Interface mutations in a minibinder against a DUF4265 protein

A tryptophan on a β-strand marks the centre of the binding site on the target, a DUF4265 domain-containing protein from Caldilineae. Around it lie an acidic loop, a helix and the C-terminal tail. All structures and effects on binding described here come from computation, and none from experiment.

Target sequence: MSANAPENVHFKLTDDLWEAMAPLEGAAVTSLVIWDSSLVDESLEGPITDETRVYVDFELYLEDHILLELYGAAVLPDENSEALVGLDAIGEALSALAAEGAVIQEICADQEEGMVLVLTSESGASLFVAVTAWLQTTWDTLPEDEL

Starting binder, 75 residues: SKMSRIIEEIFSRIPELSEEEREIVRRWLKSVYIIGFDDFIDDFVRYYRRRREEGEENIGLIAYDFLNLKFGRRR

This is the structural model for those sequences.
Amino acid sequence: MSANAPENVHFKLTDDLWEAMAPLEGAAVTSLVIWDSSLVDESLEGPITDETRVYVDFELYLEDHILLELYGAAVLPDENSEALVGLDAIGEALSALAAEGAVIQEICADQEEGMVLVLTSESGASLFVAVTAWLQTTWDTLPEDEL
Amino acid sequence: SKMSRIIEEIFSRIPELSEEEREIVRRWLKSVYIIGFDDFIDDFVRYYRRRREEGEENIGLIAYDFLNLKFGRRR
Repeated sequence: MSANAPENVHFKLTDDLWEAMAPLEGAAVTSLVIWDSSLVDESLEGPITDETRVYVDFELYLEDHILLELYGAAVLPDENSEALVGLDAIGEALSALAAEGAVIQEICADQEEGMVLVLTSESGASLFVAVTAWLQTTWDTLPEDEL
Repeated sequence: SKMSRIIEEIFSRIPELSEEEREIVRRWLKSVYIIGFDDFIDDFVRYYRRRREEGEENIGLIAYDFLNLKFGRRR
């Protein structure tokens, strides 16, 4: 099984970690990427789509060059709803939210101490993102000569 | 869909892609939802042109390598 997450990821939102991350509440999401190479076969004709998929890895690019790498994340349209199923449904929901100016409204822990991000748009729509693991790091624009 | 518009713009800038090649590119790019990267279209077209000049004929490999290069923080 390939390792999708680095060794130093977090699995539990402890009080100390929450205090370190709390300043991210209110942060604007400047960019969002869902990239998941786990469904790639040797033909390289594109990933195999799975309409039953619930967990995705994705990246939140925040202001001030902060990057949240989210692993095994489920996206819920309501705090108590079932998670969205299918890459198309998940991607369309996240894209629609981000297109209206998404912020991290709240960072909280679920009953298993996993991190939940509440993303809210300017129109008041919200999505709940329950993650298996995450890492905070930084992002930079790639130089043109590397592409 | 914003992603659909991005894909169609890429196709207009690389008109030589066959229908089969367009489907491959479409499959790769629909697996990625990208918002806020104004340079994505230009970067993809530039990378494609460079890889073709270097002799790479497999559009799937070009697309896969591009995504890993641009968004290669492991998932």

Initially, binder strand 1 pairs with the target strand that carries Trp35, while binder helix 2 meets the acidic loop around target Glu45. Binder helix 3 lies against the target's terminal Leu147, and helix 4 covers target Trp35. Each mutant is made from the current lead, the best binder so far, and all mutations are in the binder.

If p.Tyr33Met/p.Gly36Leu/p.Phe66Leu goes ahead, the starting design is predicted to remain by far the better binder. Tyr33, on binder strand 1, rests against target Ile34 and Gly91 and hydrogen-bonds to Asp88, whereas the other two positions only graze the target. The mutant cannot be placed reliably, but methionine's lack of a ring and hydroxyl is a plausible cause.

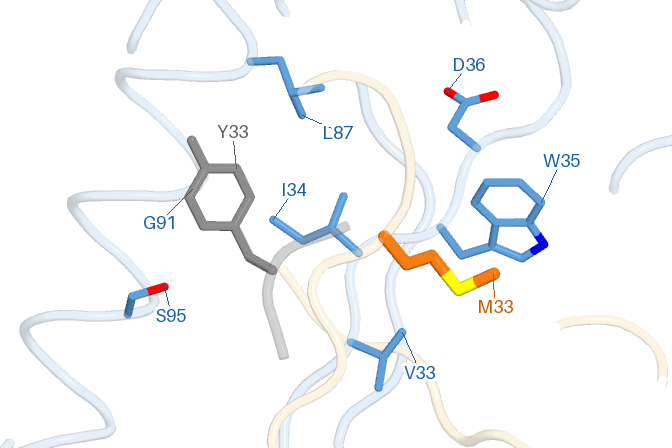
The p.Tyr33Met site, overlaid on the earlier pose, with the old side chain gray, the new one orange and target residues, including Ile34 and Gly91, blue. In every panel, a dashed line is a polar contact in that particular model; some don't hold up in repeat predictions, and the text doesn't count them.

On this prediction, p.Ser1Ala/p.Leu67Gln/p.Phe71His would make binding weaker. On binder helix 4, Leu67 covers target Trp35 and Phe71 covers target Val33; binder Ser1 has no lasting contact. The new pose is uncertain, though polar side chains probably suit this nonpolar face poorly.

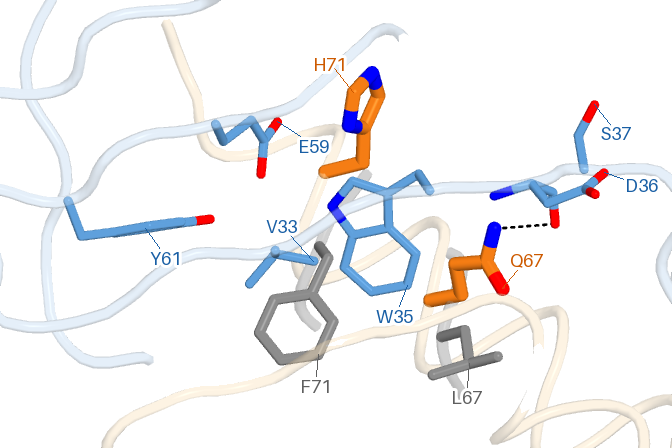
Mutations p.Phe71His and p.Leu67Gln with target Val33, Trp35 and Tyr61.

The predicted affinity of p.Ile34Asn/p.Ile35Asn shows a large decline from the current lead. Binder Ile35 makes backbone hydrogen bonds to target Ser31 and Leu32 and leans on Ser95 and Ala98 of the target helix, while binder Ile34 scarcely reaches the target. No dependable complex emerges. Asparagine is polar and a poorer strand former, so packing and strand pairing may both suffer.

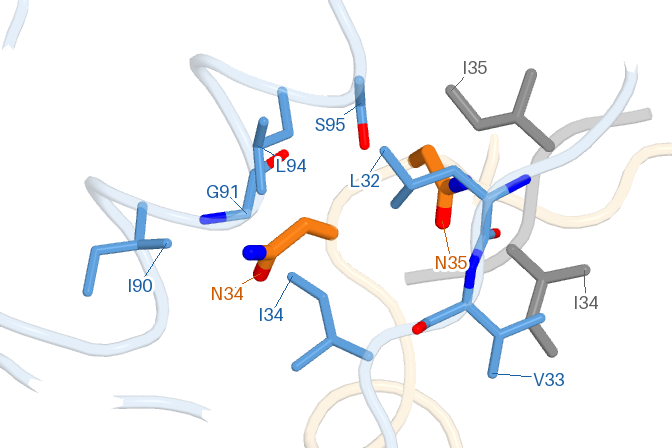
Mutations p.Ile35Asn and p.Ile34Asn on the earlier pose, with target Leu32, Val33 and Ser95.

For p.Val32Met/p.Arg75Tyr, the computed call on binding is unfavorable. Val32 of binder strand 1 touches target Trp35, and the binder's terminal Arg75 only brushes target Asn4 and Tyr71. Losing a β-branched strand residue could matter, but the mutant's position is too uncertain to tell.

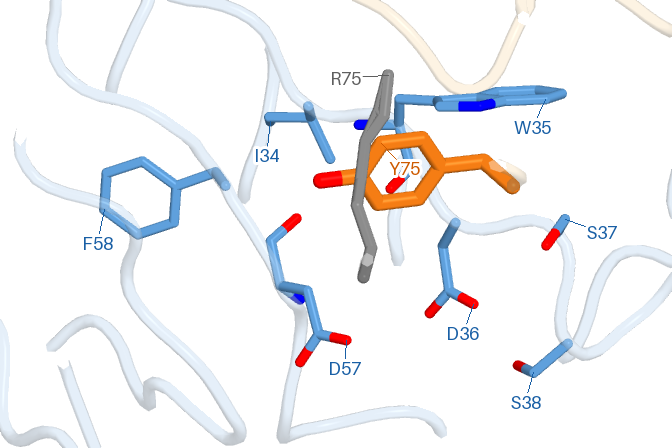
Mutation p.Arg75Tyr on the earlier pose, with target Trp35, Asp36 and Asp57.

Given p.Phe37Leu/p.Lys70Glu, the model expects diminished binding. The binder's loop residue Phe37 lies across target Ser31, Val33 and Tyr61, and its Lys70, on helix 4, skims target Leu142. The new contacts are unresolved. Leucine may fill less of the ring's space, and glutamate brings negative charge to an acidic target.

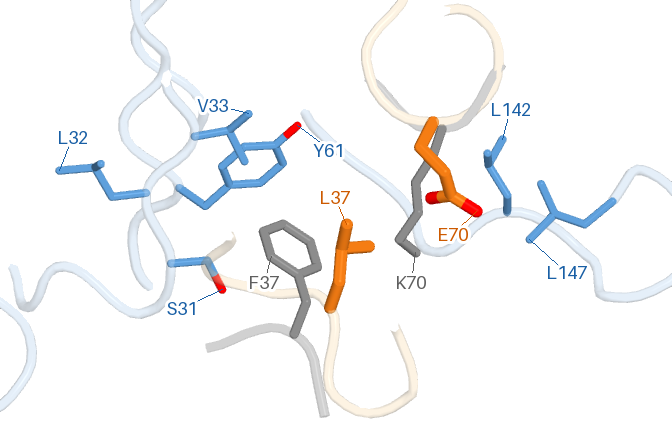
Mutations p.Phe37Leu and p.Lys70Glu on the earlier pose, with target Val33, Tyr61 and Leu142.

If p.Gly36Leu/p.Asp43Thr/p.Leu61Trp is introduced, the current lead is expected to stay the better binder. Binder Gly36 lies just past strand 1, Asp43 on helix 3 meets target Leu147, and Leu61 on helix 4 meets target Leu44. Added bulk may be hard to accommodate, but without a trustworthy pose the cause stays open.

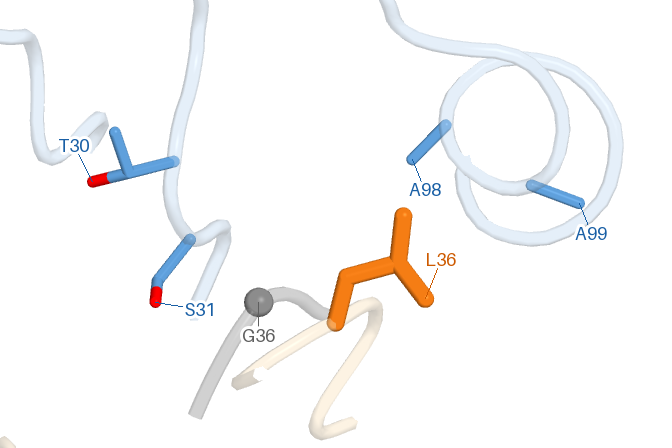
Mutation p.Gly36Leu with target Thr30, Ser31 and Ala98.

On this prediction, p.Trp28Tyr/p.Gly72Arg would make binding much stronger. Trp28, on binder helix 2, spans target Trp35, Val40, Leu44, Gly46 and Pro47 and hydrogen-bonds to the Leu44 backbone. Tyrosine instead touches target Leu39, Gly46 and Pro47 and bonds to the backbone of Asp41 and Ser43. In the binder's tail, Arg72 makes glancing contacts where glycine has no steady ones.

The pose shifts: binder Ser31 gains a backbone hydrogen bond with target Asp36, and binder Tyr33 and Ile35 reach target Leu87 and Leu94, respectively. Binder Glu20 leaves the like charge of target Glu45, although some packing on target Ala98 and Leu44 is lost. The smaller ring may let the strands pair more fully, but neither mutation is tested alone. This mutant becomes the current lead.

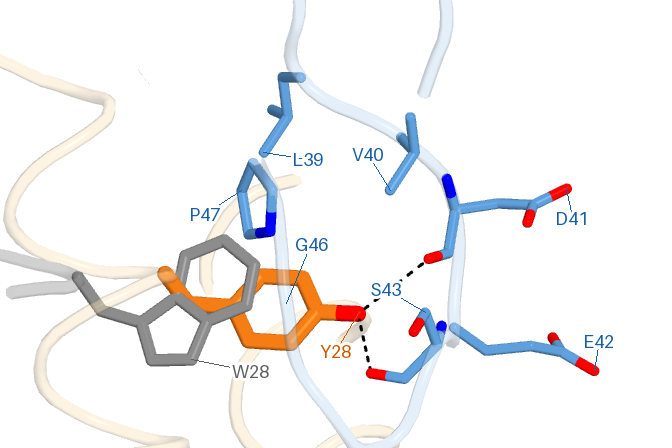
Mutation p.Trp28Tyr with target Leu39, Asp41, Ser43 and Pro47.

The predicted affinity of p.Ile24Val/p.Arg46Lys is an improvement over the current lead. On binder helix 2, Ile24 touches target Leu44, while valine touches both Leu44 and Glu45. On binder helix 3, Arg46 hardly reaches target Leu147, whereas lysine forms a salt bridge with target Glu144. Closer seating or the charge pair could outweigh the contact lost between binder Ser31 and target Pro47. Both mutations are carried forward.

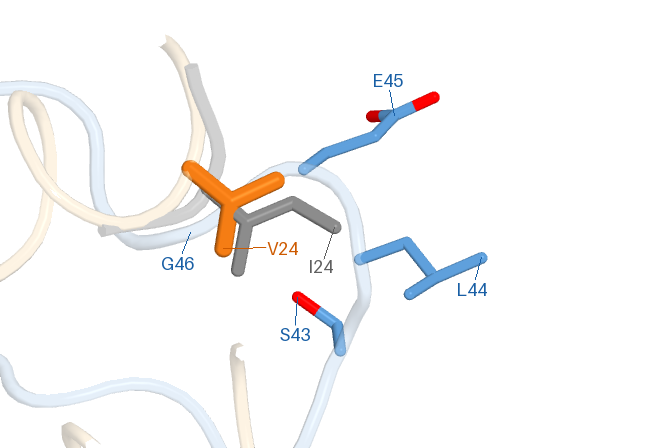
Mutation p.Ile24Val with target Leu44 and Glu45.

For p.Val24Ile/p.Tyr28Trp, the computed call is strongly unfavorable. These reversions enlarge two binder residues facing the acidic loop: Val24, against target Leu44 and Glu45, and Tyr28, bonded to the target Asp41 backbone. The mutant finds no reliable placement despite keeping binder Arg72, which suggests that the smaller helix 2 side chains matter.

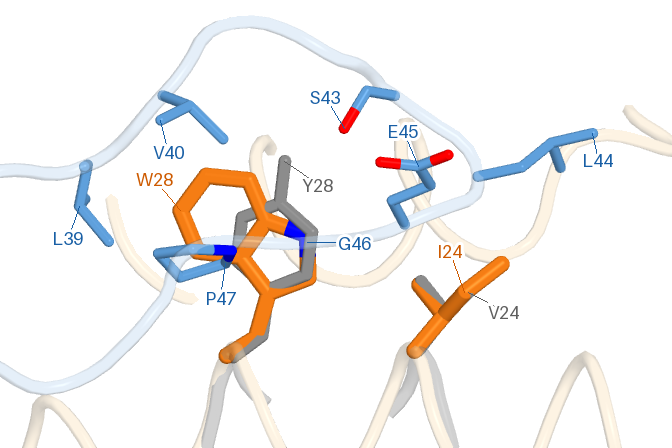
Mutations p.Tyr28Trp and p.Val24Ile on the earlier pose, with target Leu44, Glu45 and Pro47.

Given p.Lys2Asn/p.Asn58Asp, the model expects greatly diminished binding. Position 2, on binder helix 1, loses a backbone hydrogen bond to target Glu92, and loop position 58 loses its faint contact with target Glu42, Ser43 and Leu44. Binder Tyr28 and Tyr64 also give up contacts with that acidic loop, so repulsion of the new aspartate is a reasonable inference.

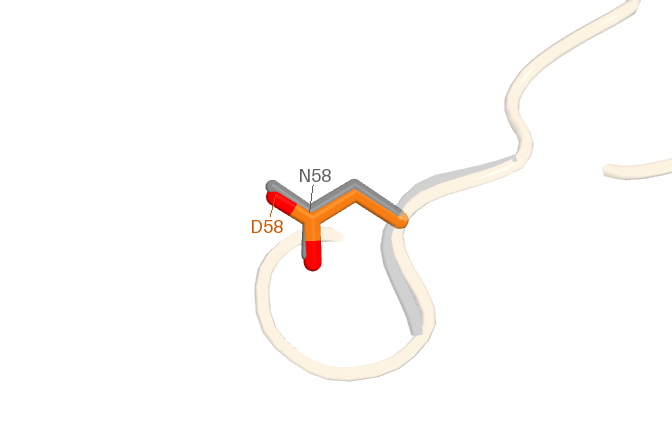
Mutation p.Asn58Asp, with the old binder laid onto the new pose and no target residue near enough to draw.

If p.Lys2Asn/p.Val32Ile/p.Leu61Lys goes ahead, the current lead is predicted to be outperformed. Binder Ile32 keeps valine's contacts with target Val33 and Trp35 while offering more nonpolar surface. Binder Asn2 only skims target Glu92, and Lys61 gives up leucine's contact with target Glu42, though its charge may suit the acidic surroundings. Binder Ser31, Tyr64 and Phe71 gain packing against target Pro47, Asp41 and Tyr61, respectively, while the bond from binder Tyr28 to target Asp41 lapses.

All three mutations are kept, with no way to divide the credit. That p.Lys2Asn is tolerated here points to p.Asn58Asp as the likelier liability in the previous mutant.

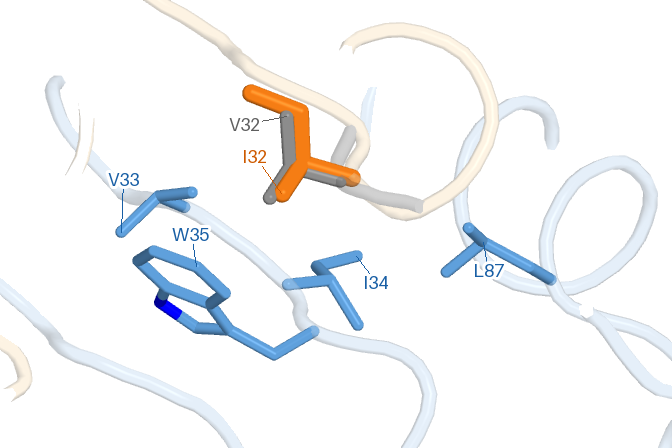
Mutation p.Val32Ile with target Val33 and Trp35.

On this prediction, p.Tyr28Trp/p.Arg50Glu/p.Arg75Lys would make binding much weaker. Where binder Tyr28 touches target Gly46 and Pro47, tryptophan spreads over more of the loop and onto target Trp35, yet binder Phe71 parts from target Tyr61. On binder helix 3, Glu50 loses arginine's hydrogen bond to the target Glu146 backbone and sets a negative charge beside the acidic tail. Binder position 75 stays marginal. The larger ring, the charge reversal or both could be responsible.

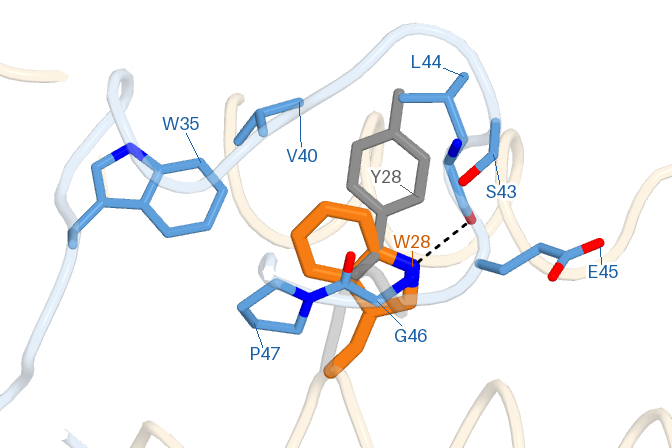
Mutation p.Tyr28Trp with target Trp35, Val40, Leu44 and Pro47.

The predicted affinity of p.Ile32Val/p.Tyr33Ile falls far below that of the current lead. Binder Tyr33 now pairs its backbone with target Ile34, nestles against Leu87, Gly91 and Glu92 of the target helix, and hydrogen-bonds to Glu92. The mutant's arrangement is unclear, but isoleucine lacks that reach and hydroxyl, and valine trims the side chain covering target Val33 and Trp35.

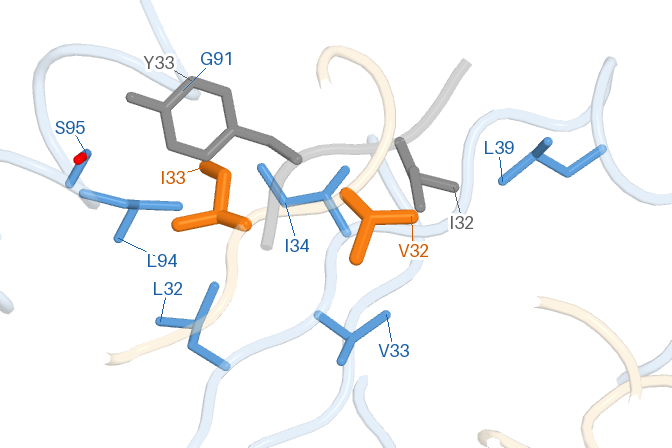
Mutations p.Tyr33Ile and p.Ile32Val with target Val33, Ile34 and Gly91.

For p.Arg50Lys/p.Leu67Val, the computed call is unfavorable. Binder Lys50 bonds to the backbone of target Asp145 instead of Glu146 and touches Leu147. Binder Val67 still meets target Trp35, and binder Tyr64 gains target Val40. These contacts do not explain the decline.

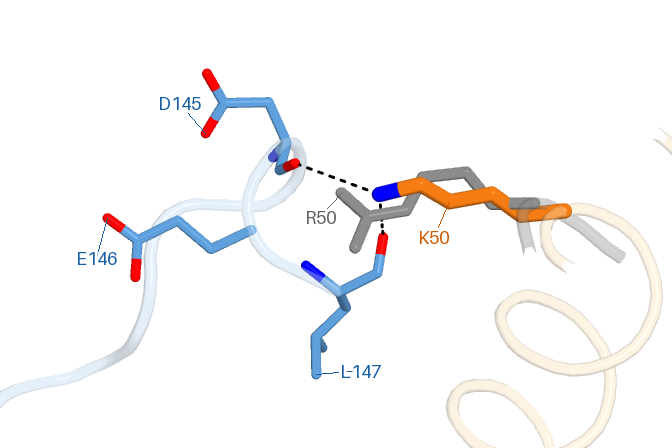
Mutation p.Arg50Lys with target Asp145, Glu146 and Leu147.

Given p.Phe37Gly/p.Arg75Ser, the model expects sharply diminished binding. Binder Phe37 rests on target Ser31, Leu32 and Tyr61, whereas binder Arg75 has no stable partner. No clear binding mode results, most plausibly because glycine removes the ring and loosens the loop.

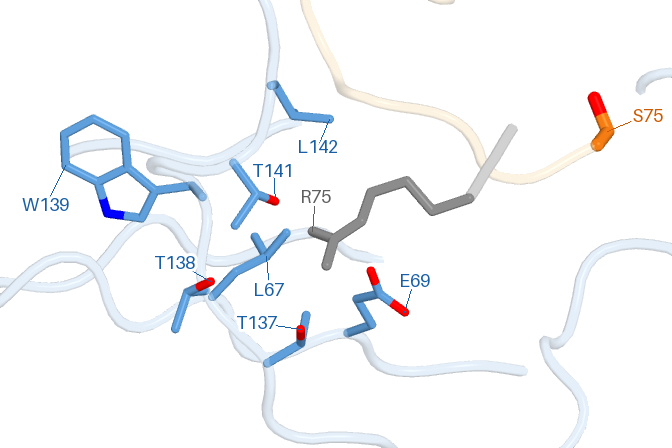
Mutation p.Arg75Ser on the earlier pose, with target Glu69, Trp139 and Leu142.

If p.Ser31Asn/p.Tyr33Ile is introduced, the current lead is expected to remain much the better binder. At the end of binder helix 2, Asn31 trades serine's backbone bond with target Asp36 and contact with Pro47 for a contact with target Leu87. Binder Ile33 retains only packing against target Ile34 and Gly91, and binder Val24 and Arg27 lose their hold on target Glu45. Strand pairing and loop contact appear to loosen together.

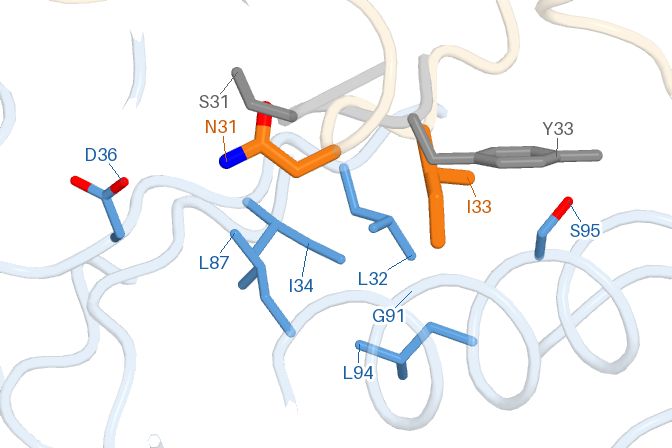
Mutations p.Tyr33Ile and p.Ser31Asn, with the old binder laid onto the new pose, near target Ile34, Asp36 and Leu87.

On this prediction, p.Tyr33Lys/p.Lys46Arg would weaken binding greatly. Binder Tyr33 fits between the target's strand and helix, and binder Lys46 now lies against target Leu147. The mutant's contacts cannot be assigned. Since earlier leads accommodate Arg46, a charge in place of the tyrosine ring is the more probable cause, even with target Glu92 nearby.

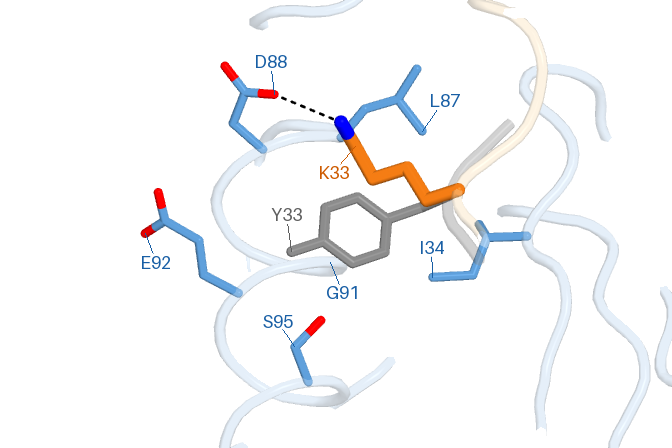
Mutation p.Tyr33Lys with target Ile34, Leu87, Gly91 and Glu92.

The best design overall carries p.Lys2Asn/p.Ile24Val/p.Trp28Tyr/p.Val32Ile/p.Arg46Lys/p.Leu61Lys/p.Gly72Arg. Its interface is modelled with confidence, and it is predicted to bind far better than the start.

Final sequence: SNMSRIIEEIFSRIPELSEEEREVVRRYLKSIYIIGFDDFIDDFVKYYRRRREEGEENIGKIAYDFLNLKFRRRR

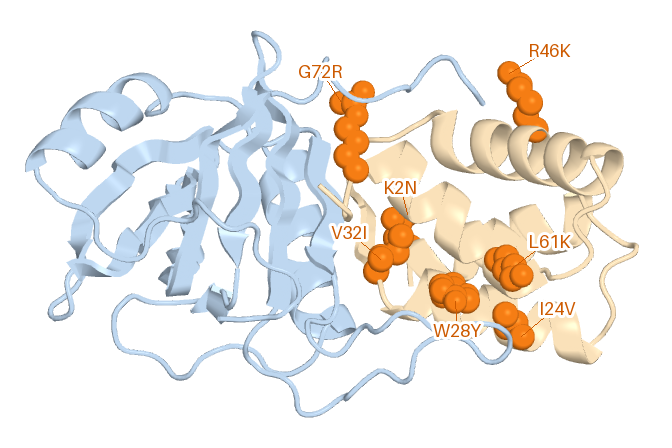
The final complex, with the target pale blue, the binder pale orange and side chains that differ from the start as orange spheres.

The predictions favor a binder whose backbone pairs with target Leu32, Ile34 and Asp36. Along that segment, they favor binder Ser31, β-branched nonpolar residues at 32, 34 and 35, and a tyrosine at 33 reaching the target helix. The face formed by target Val33, Trp35 and Tyr61 suits hydrophobic cover from binder Phe37, Leu67 and Phe71. The acidic loop is best met by binder Val24, Tyr28 and a neutral Asn58, and the tail by binder Lys46 and Arg50.

Because the mutations come in groups, each preference is an inference. With that caveat, the predictions argue against replacing binder Tyr33, shrinking Phe37, restoring tryptophan at 28, making the strand isoleucines or positions 67 and 71 polar, and adding negative charge near the target's acidic loop or tail.